# Mutating a nanobody against the BrnT toxin

The target was a bacterial toxin of the BrnT family, the toxic partner in a toxin–antitoxin pair.

Target sequence: MEFEWDDDKAENNLRRHGVSFEEASTVWNDYFNIELIDHKHSVNERRFFMIGESEKHRCLVILFTDREKKVRIISARELTPRERREYEYGDYE

Starting nanobody (VHH) sequence: QVQLVESGGGLVQAGGSLRLSCAASGSGVFIAPMGWYRQAPGKQRDFLAVIKYDGRTNYADSVKGRFTISRDNAKNTAYLQMNSLKVEDTAVYYCAAVALGPLYTMYWGQGTQVTVSS

Here is the predicted structure of the unmutated complex.
């Protein structure tokens, strides 16, 4: 799996949320990760959430999109109880 | 809050087959990925297979082609069909699942013994 991102957004995400996109990419190695469609923001391009455990053993939620066999990471942060209420089981595809 | 109950283990001759089941129960949670691990005495717990809610699967190389994972989402139950069993498959088999409720939480079953005799 190959990853890409905007370096300025990665720096801002680390400062704001304490999560590097390098760490976020390790969630793809979690056998038990969960991929959900972001119906709210999939207007012109399909966007997804990845939920799972990083190599640092914390649970992350990662907003991403597919770009020609690459995963483009848009944002990443620790999963909170409020965010879980936004991901109902019917959003799995 | 989630309970996983394995069944279907037992004694089988080499070359034989077994089918394991893992039933997940719990209210107010969504059971997403389900999978299987095993642990032989004195060894680490090894990943075997996982199945996502939408049916996508992943297998450890050591069992690919011999083991098949499946699920029945209506019953929150996963199955592991084990064919062409070898003595080296002898282990305690554990079900694992992730439930998506207030938190992302991984649950484990108590394990079921599989013994393969030559």
């Amino acid at each position: 799996m190959e990853f890409e991102w905007d370096d300025d957004k990665a720096e801002n995400n680390l400062r704001r949320h304490g999560v590097s996109f390098e760490e976020a990419s390790t969630v793809w190695n979690d056998y038990f990760n969960i991929e959900l469609i972001d119906h709210k923001h999939s207007v012109n391009e399909r966007r997804f959430f990845m939920i799972g455990e990083s190599e640092k053993h914390r649970c992350l939620v990662i907003l991403f999109t597919d770009r020609e066999k690459k995963v483009r990471i848009i944002s990443a942060r620790e999963l909170t109880p409020r965010e879980r209420r936004e991901y109902e089981y019917g959003d799995y595809e | 809050q989630v309970q996983l109950v394995e069944s279907g283990g037992g004694l089988v001759q080499a070359g034989g087959s077994l089918r394991l089941s893992c039933a997940a129960s719990g209210s107010g949670v969504f059971i997403a990925p389900m999978g299987w691990y095993r642990q032989a005495p004195g060894k680490q717990r090894d990943f075997l297979a996982v199945i996502k809610y939408d049916g996508r699967t992943n297998y450890a190389d050591s069992v690919k082609g011999r083991f098949t994972i499946s699920r029945d989402n209506a019953k929150n139950t996963a199955y592991l069909q084990m064919n062409s069993l070898k003595v080296e498959d002898t282990a305690v088999y554990y079900c694992a699942a992730v439930a998506l409720g207030p938190l992302y939480t991984m649950y484990w079953g108590q394990g079921t013994q599989v013994t393969v005799s030559s």

The site combined a target loop (Asp30, Tyr31, Phe32 and Asn33), neighboring strand residues (including Ile34, Ile51, Glu53 and Cys59), and the C-terminal region around helical Arg84. Residues are numbered sequentially along each chain, without an antibody numbering scheme.

All structures and verdicts on binding came from computation, and none was checked by experiment. Every mutation was in the binder, and each mutant was compared with the parent sequence, meaning the best design up to that point.

## Ala96Leu

Binder Ala96, in CDR3, lay against target Phe32. Replacing it with leucine was predicted to destabilize the complex. Leucine met the same ring, so its extra bulk apparently bought nothing in this setting.

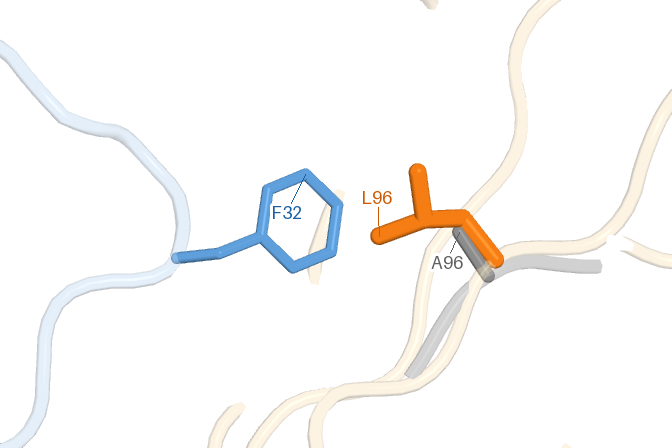
Ala96Leu beside target Phe32, with the old side chain gray, the new one orange and target residues blue. The close-ups each come from a single predicted structure, whose polar contacts are dashed; the text follows the consensus of the predictions, so the two can differ.

## Phe30Ala

In CDR1, binder Phe30 rested on target Tyr92. The change to alanine was predicted to be harmless, though no improvement. That contact disappeared, as did the one between binder Ala32 and target Ile34, while binder Lys52 gained packing on target Phe32. The aromatic pairing seemed dispensable.

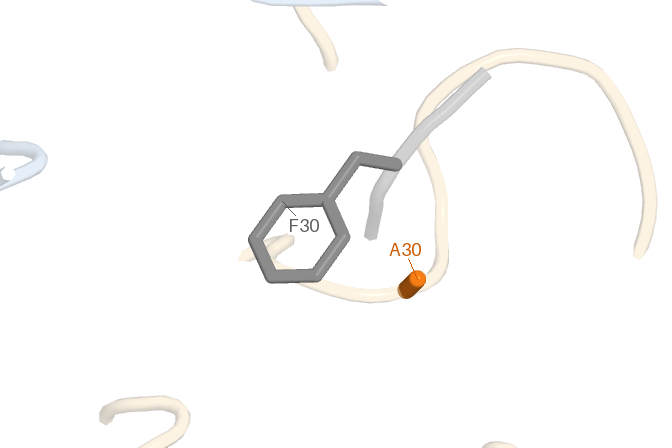
Phe30Ala, with the old binder laid onto the new pose and no target residue near enough to draw.

## Gly35Ile

Binder Gly35, in CDR1, only grazed target Phe32. With isoleucine here, the nanobody was predicted to bind far more weakly. No reliable pose emerged. Glycine may have left room that the target ring or the nanobody's own fold needed.

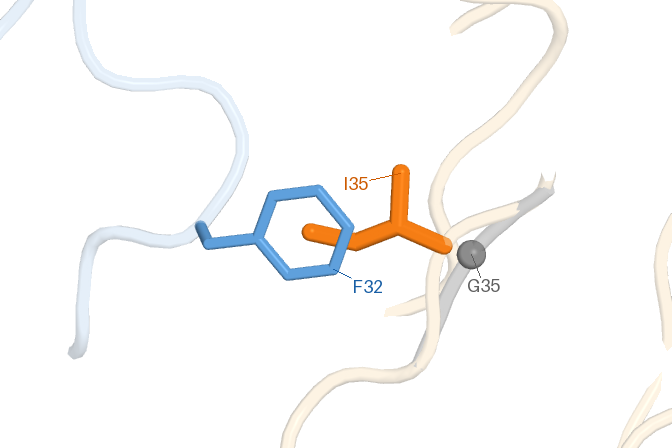
Gly35Ile laid onto the parent's pose, beside target Phe32.

## Phe30Tyr + Pro33Ile

Binder Phe30 contacted target Tyr92, and Pro33, also in CDR1, sat against target Phe32 and Ile34. This mutant came out far behind in the prediction and could not be placed confidently. Crowding by the branched isoleucine was plausible, but could not be separated from the tyrosine's effect.

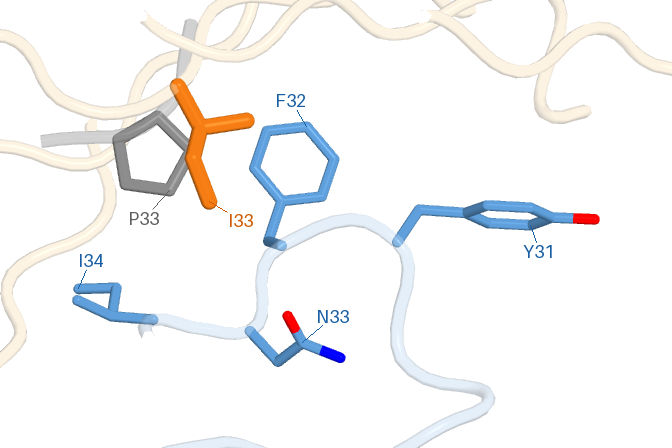
Pro33Ile among target Tyr31, Phe32, Asn33 and Ile34.

## Pro33Ala

Here binder Pro33, which touched target Phe32 and Ile34, became alanine. The mutation was predicted to stabilize the complex, and the mutant became the parent sequence. Alanine kept only the Phe32 contact, and binder Lys52 now packed on that ring too. A smaller, less constrained residue may have let the surrounding binder surface settle better.

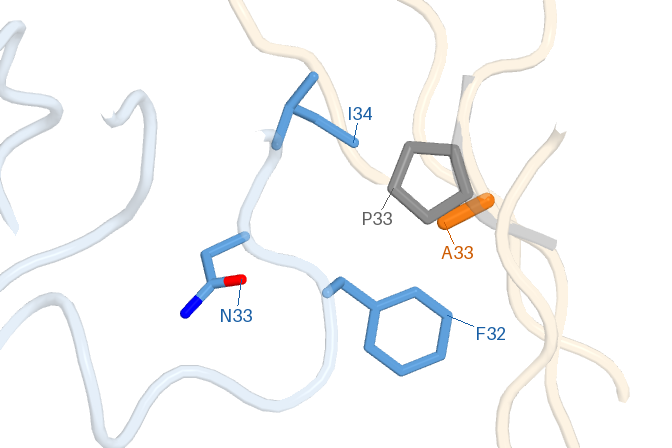
Pro33Ala near target Phe32, Asn33 and Ile34.

## Ala33Gly + Gly101Phe + Pro102Ala

Binder Ala33 packed against target Phe32. In CDR3, Gly101 made a backbone hydrogen bond to target Arg84, and Pro102 brushed target Thr80, Pro81 and Arg84. The triple mutant was a poorer predicted binder. All three new residues made only glancing contact, so the lost methyl packing and the lost hydrogen bond were both possible causes.

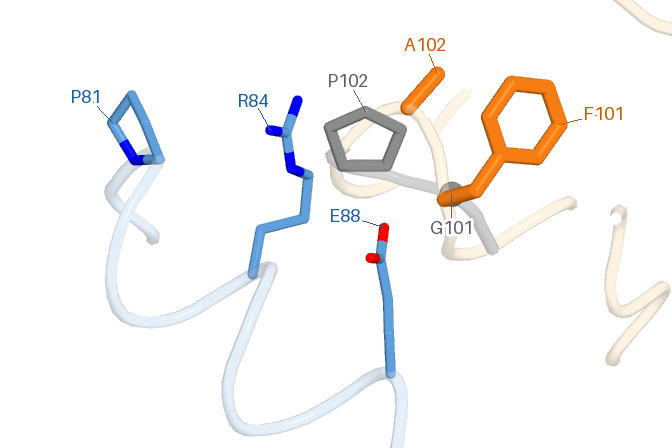
Gly101Phe and Pro102Ala near target Pro81, Arg84 and Glu88.

## Gly101Trp + Pro102Trp + Met106Tyr

Binder Gly101 bonded to target Arg84, Pro102 lay lightly alongside, and Met106 in CDR3 leaned on target Phe32. Together, the three aromatic replacements were predicted to be harmful. Neither tryptophan found a steady partner. Tyr106 kept Phe32 and hydrogen-bonded to target Asp30, and binder Tyr53 bonded to the backbone of target Glu35, but these gains apparently did not offset the changes at the loop tip.

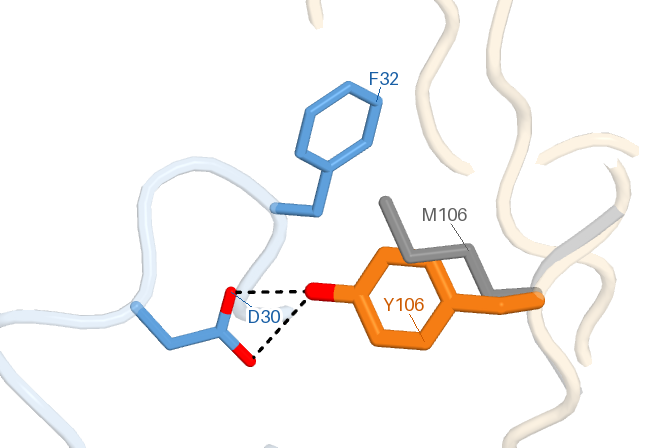
Met106Tyr near target Asp30 and Phe32, with the old binder laid onto the new pose.

## Gly35Arg + Ala97Arg + Tyr104Arg

Binder Gly35 and Ala97 skimmed target Phe32. Tyr104, in CDR3, hydrogen-bonded to target Asp30 and the Phe32 backbone while packing on target Ile51, Gly52 and Cys59. Predicted binding became much weaker, and no credible pose remained. Long, charged side chains probably suited this largely nonpolar region badly, though no single arginine could be blamed.

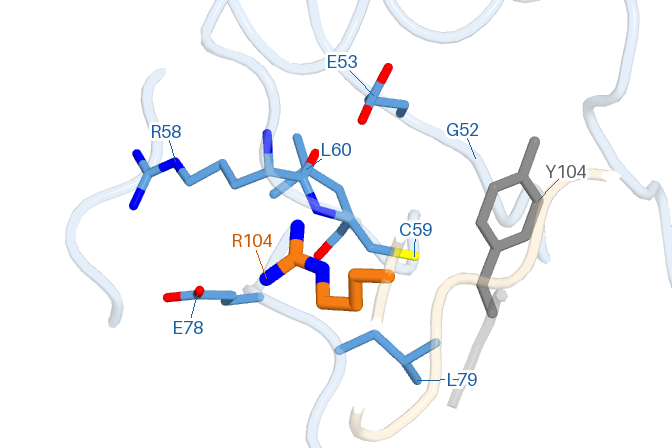
Tyr104Arg laid onto the parent's pose, with target Gly52, Glu53, Arg58, Cys59, Leu60, Glu78 and Leu79.

## Gly101Glu + Pro102Leu + Leu103Ser

At the CDR3 tip, Gly101 bonded to target Arg84, Pro102 made light contact nearby, and Leu103 lay on target Thr80 and Pro81. The prediction put this mutant behind the parent. Glu101 made a backbone hydrogen bond with target Glu88 instead, while Leu102 and Ser103 scarcely reached the target. Trading leucine for a small polar residue may have sacrificed useful hydrophobic contact.

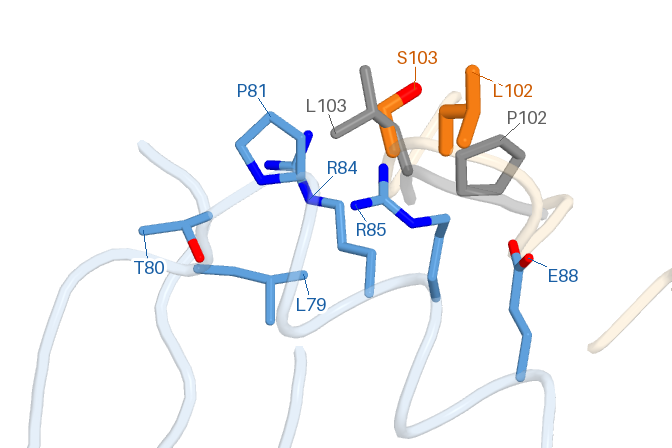
Pro102Leu and Leu103Ser near target Leu79, Thr80, Pro81, Arg84, Arg85 and Glu88.

## Leu100Phe

Binder Leu100, in CDR3, packed on target Ile34 and made a backbone hydrogen bond to target Arg84. Phenylalanine was predicted to destabilize the complex. It touched target Ile34, Ile51 and Arg84, but the hydrogen bond was gone. A rigid, flat ring may have fitted this surface less well than leucine.

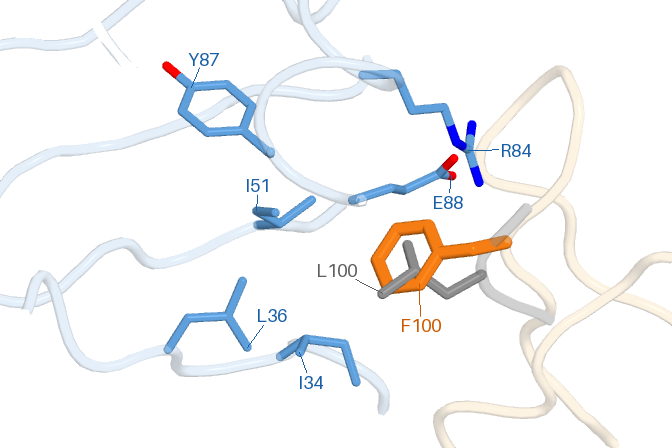
Leu100Phe among target Ile34, Leu36, Ile51, Arg84, Tyr87 and Glu88.

## Ala97Leu + Gly101Tyr

Binder Ala97 was at the margin of target Phe32, and Gly101 bonded to target Arg84. The double mutant was predicted to bind more weakly. Leu97 remained marginal, and Tyr101 lay against target Glu88 without the Arg84 bond, possibly a poor exchange.

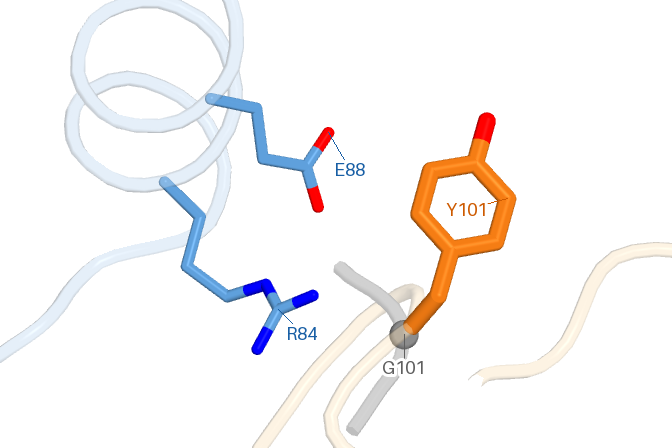
Gly101Tyr near target Arg84 and Glu88.

## Ala33Gly + Val98Thr + Leu103Thr

Binder Ala33 and CDR3's Val98 both pressed on target Phe32, while Leu103 covered target Thr80 and Pro81. These mutations made a much poorer predicted binder. Thr98 still reached Phe32 and binder Tyr104 picked up target Ile34, but Gly33 and Thr103 hardly touched the target. Each mutation removed nonpolar surface, and the losses may have added up.

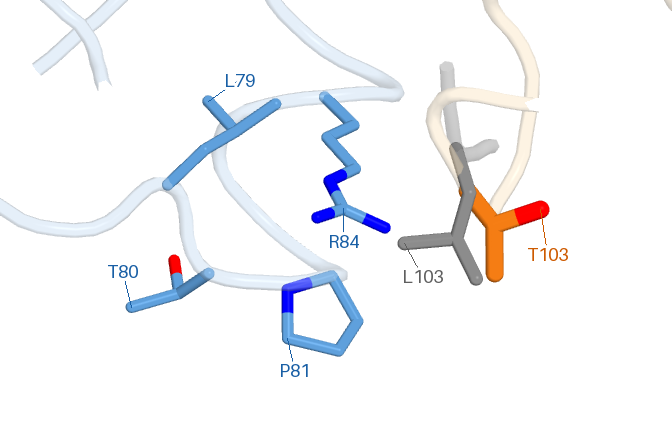
Leu103Thr near target Leu79, Thr80, Pro81 and Arg84.

## Val50Ala + Gly101Trp

In CDR2, Val50 contacted target Tyr31 and Phe32, while binder Gly101 held its bond to target Arg84. The pair of mutations was predicted to be harmful. Ala50 lost Tyr31, Trp101 rested on target Glu88, and binder Tyr104 lost its bond to the target Phe32 backbone. Either the thinner packing or the bulky loop residue could have been responsible.

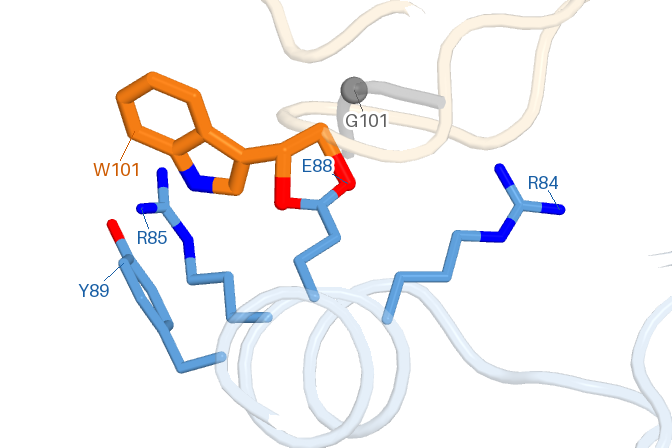
Gly101Trp near target Arg84, Arg85, Glu88 and Tyr89.

## Thr105Glu

Binder Thr105, in CDR3, had no lasting contact with the target. Glutamate left predicted binding essentially unchanged and was not kept. It found no partner either, as might be expected of an exposed position.

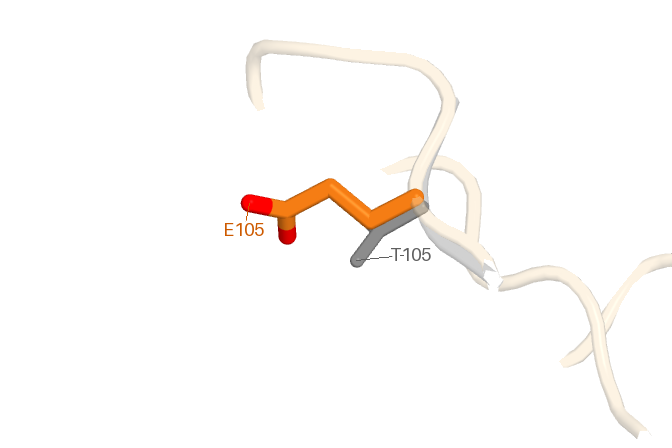
Thr105Glu, with no target residue near enough to draw.

## Val50Ala + Leu100Ala + Tyr104Glu

Binder Val50 touched target Tyr31 and Phe32, Leu100 engaged target Ile34 and Arg84, and Tyr104 bridged target Asp30 and the strand residues. The mutations were predicted to destabilize the complex severely, leaving no trustworthy pose. Much hydrophobic surface was removed at once, and glutamate may also have been repelled by target Asp30.

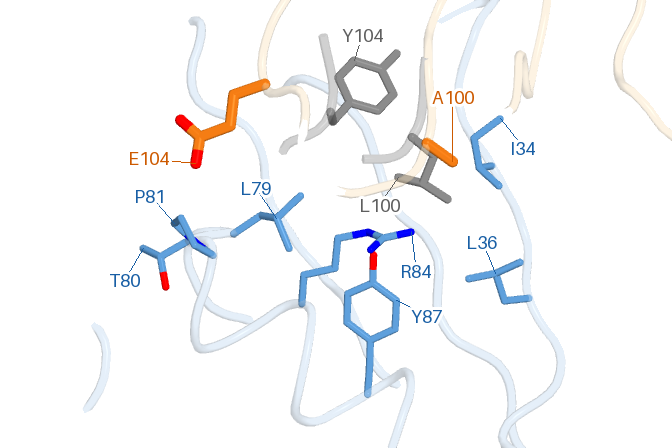
Tyr104Glu and Leu100Ala laid onto the parent's pose, with target Ile34, Leu36, Leu79, Thr80, Pro81, Arg84 and Tyr87.

## Thr105Glu + Met106Lys

Binder Thr105 lacked a steady partner, and Met106 lay on target Phe32. This mutant was predicted to bind more tightly and became the parent sequence. Glu105 still made no steady contact, and Lys106 packed on Phe32 as methionine had. Since Thr105Glu alone was neutral, the lysine or the combination probably mattered. The contacts did not explain the gain, although a positive charge could suit the nearby target Asp30 and Glu53.

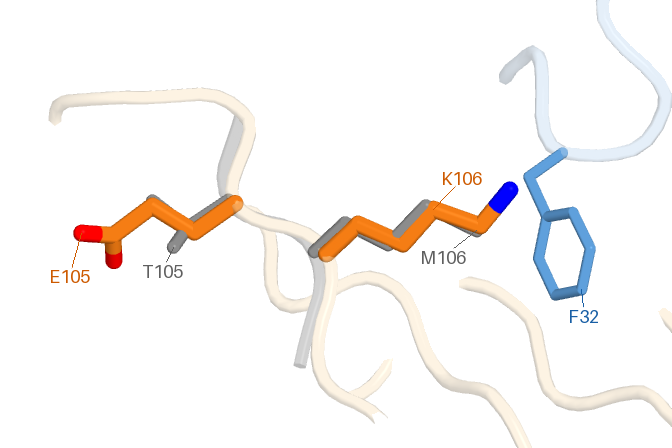
Met106Lys and Thr105Glu, with target Phe32.

## Ala96Leu

In the new parent, binder Ala96 still contacted target Phe32. This time leucine came out level in the prediction, and it was not kept. Leu96 and framework Phe47 both packed on that ring, while binder Lys106 left it for salt bridges with target Asp30 and Glu53. Those gains may have balanced a cost of the extra bulk.

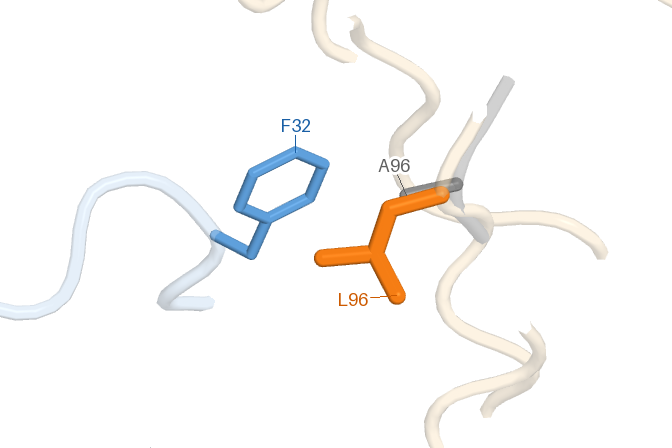
Ala96Leu beside target Phe32.

## Val29Ala + Leu100Phe

Binder Val29, in CDR1, had no steady target contact, and Leu100 now lay against target Ile34, Ile51 and Arg84. The mutant was a poorer predicted binder. Ala29 stayed out of contact, while Phe100 reached target Ile34, Leu36, Ile51 and Tyr87 but lost Arg84. As with Leu100Phe alone, shape may have counted for more than contact area.

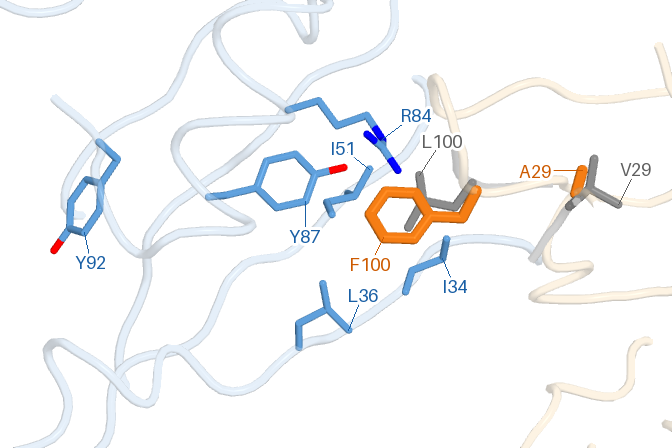
Leu100Phe and Val29Ala, with target Ile34, Leu36, Ile51, Arg84, Tyr87 and Tyr92.

## Ala96Leu + Ala97Met + Gly101Thr

Binder Ala96 packed on target Phe32, Ala97 grazed it, and Gly101 bonded to target Arg84. The combination came out ahead in the prediction and was kept. The pose shifted: Leu96 stayed on Phe32, Met97 had no steady partner, and Thr101 packed on target Tyr87.

Binder Phe47, Asn58 and Leu100 gained contacts with target Phe32, Tyr31 and Leu36, respectively. Binder Tyr104 lost its bond to the Phe32 backbone, and Lys106 left that ring. Ala96Leu alone had been neutral, so the benefit probably involved one or both of the other mutations, perhaps through the new seating.

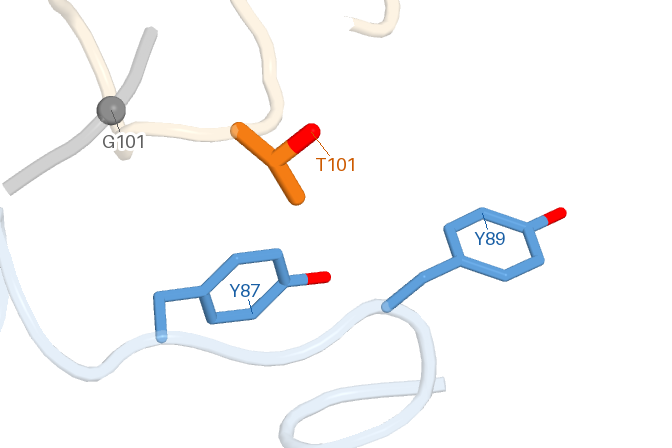
Gly101Thr near target Tyr87 and Tyr89.

## What the target wants from a binder

The best design carried Pro33Ala + Ala96Leu + Ala97Met + Gly101Thr + Thr105Glu + Met106Lys. It was predicted to bind far more tightly than the starting nanobody, with a confidently modelled interface.

Final sequence: QVQLVESGGGLVQAGGSLRLSCAASGSGVFIAAMGWYRQAPGKQRDFLAVIKYDGRTNYADSVKGRFTISRDNAKNTAYLQMNSLKVEDTAVYYCLMVALTPLYEKYWGQGTQVTVSS

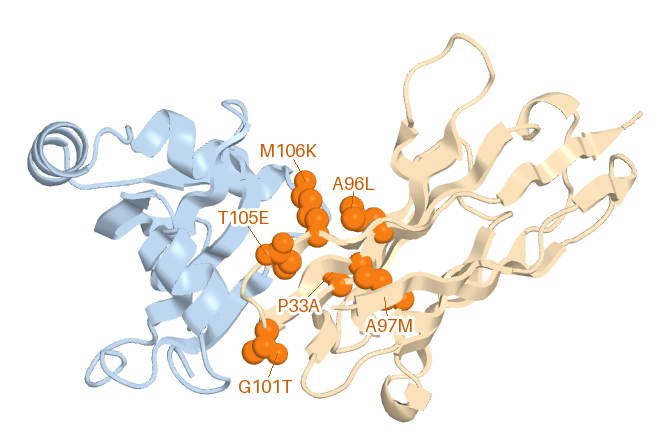
The final complex, with the target pale blue, the binder pale orange and side chains that differ from the start as orange spheres.

The predictions favored a close, nonpolar enclosure for target Phe32, supplied by binder Ala33, Tyr37, Phe47, Val50, Leu96 and Val98. Small residues suited CDR1 here, with alanine at 33 and glycine at 35, while leucine at 96 depended on its surroundings. Alongside, binder Lys52 hydrogen-bonded to target Asn33.

In CDR3, they favored leucines at 100 and 103 against the target's hydrophobic strand residues and C-terminal tyrosines, with compact Thr101 on target Tyr87. Binder Tyr104 offered a ring for the strand surface and a hydroxyl for target Asp30, though it was never mutated alone. Complementary charges completed the final model, where binder Glu105 formed a salt bridge with target Arg84 and binder Lys106 with target Glu53.

The predictions disfavored bulk at binder position 35 and phenylalanine at 100. Mutants with aromatics or glutamate at 101, glycine at 33, alanine at 50, small polar residues at 103 or a charge at 104 also fell behind, although each of those changes came with other mutations.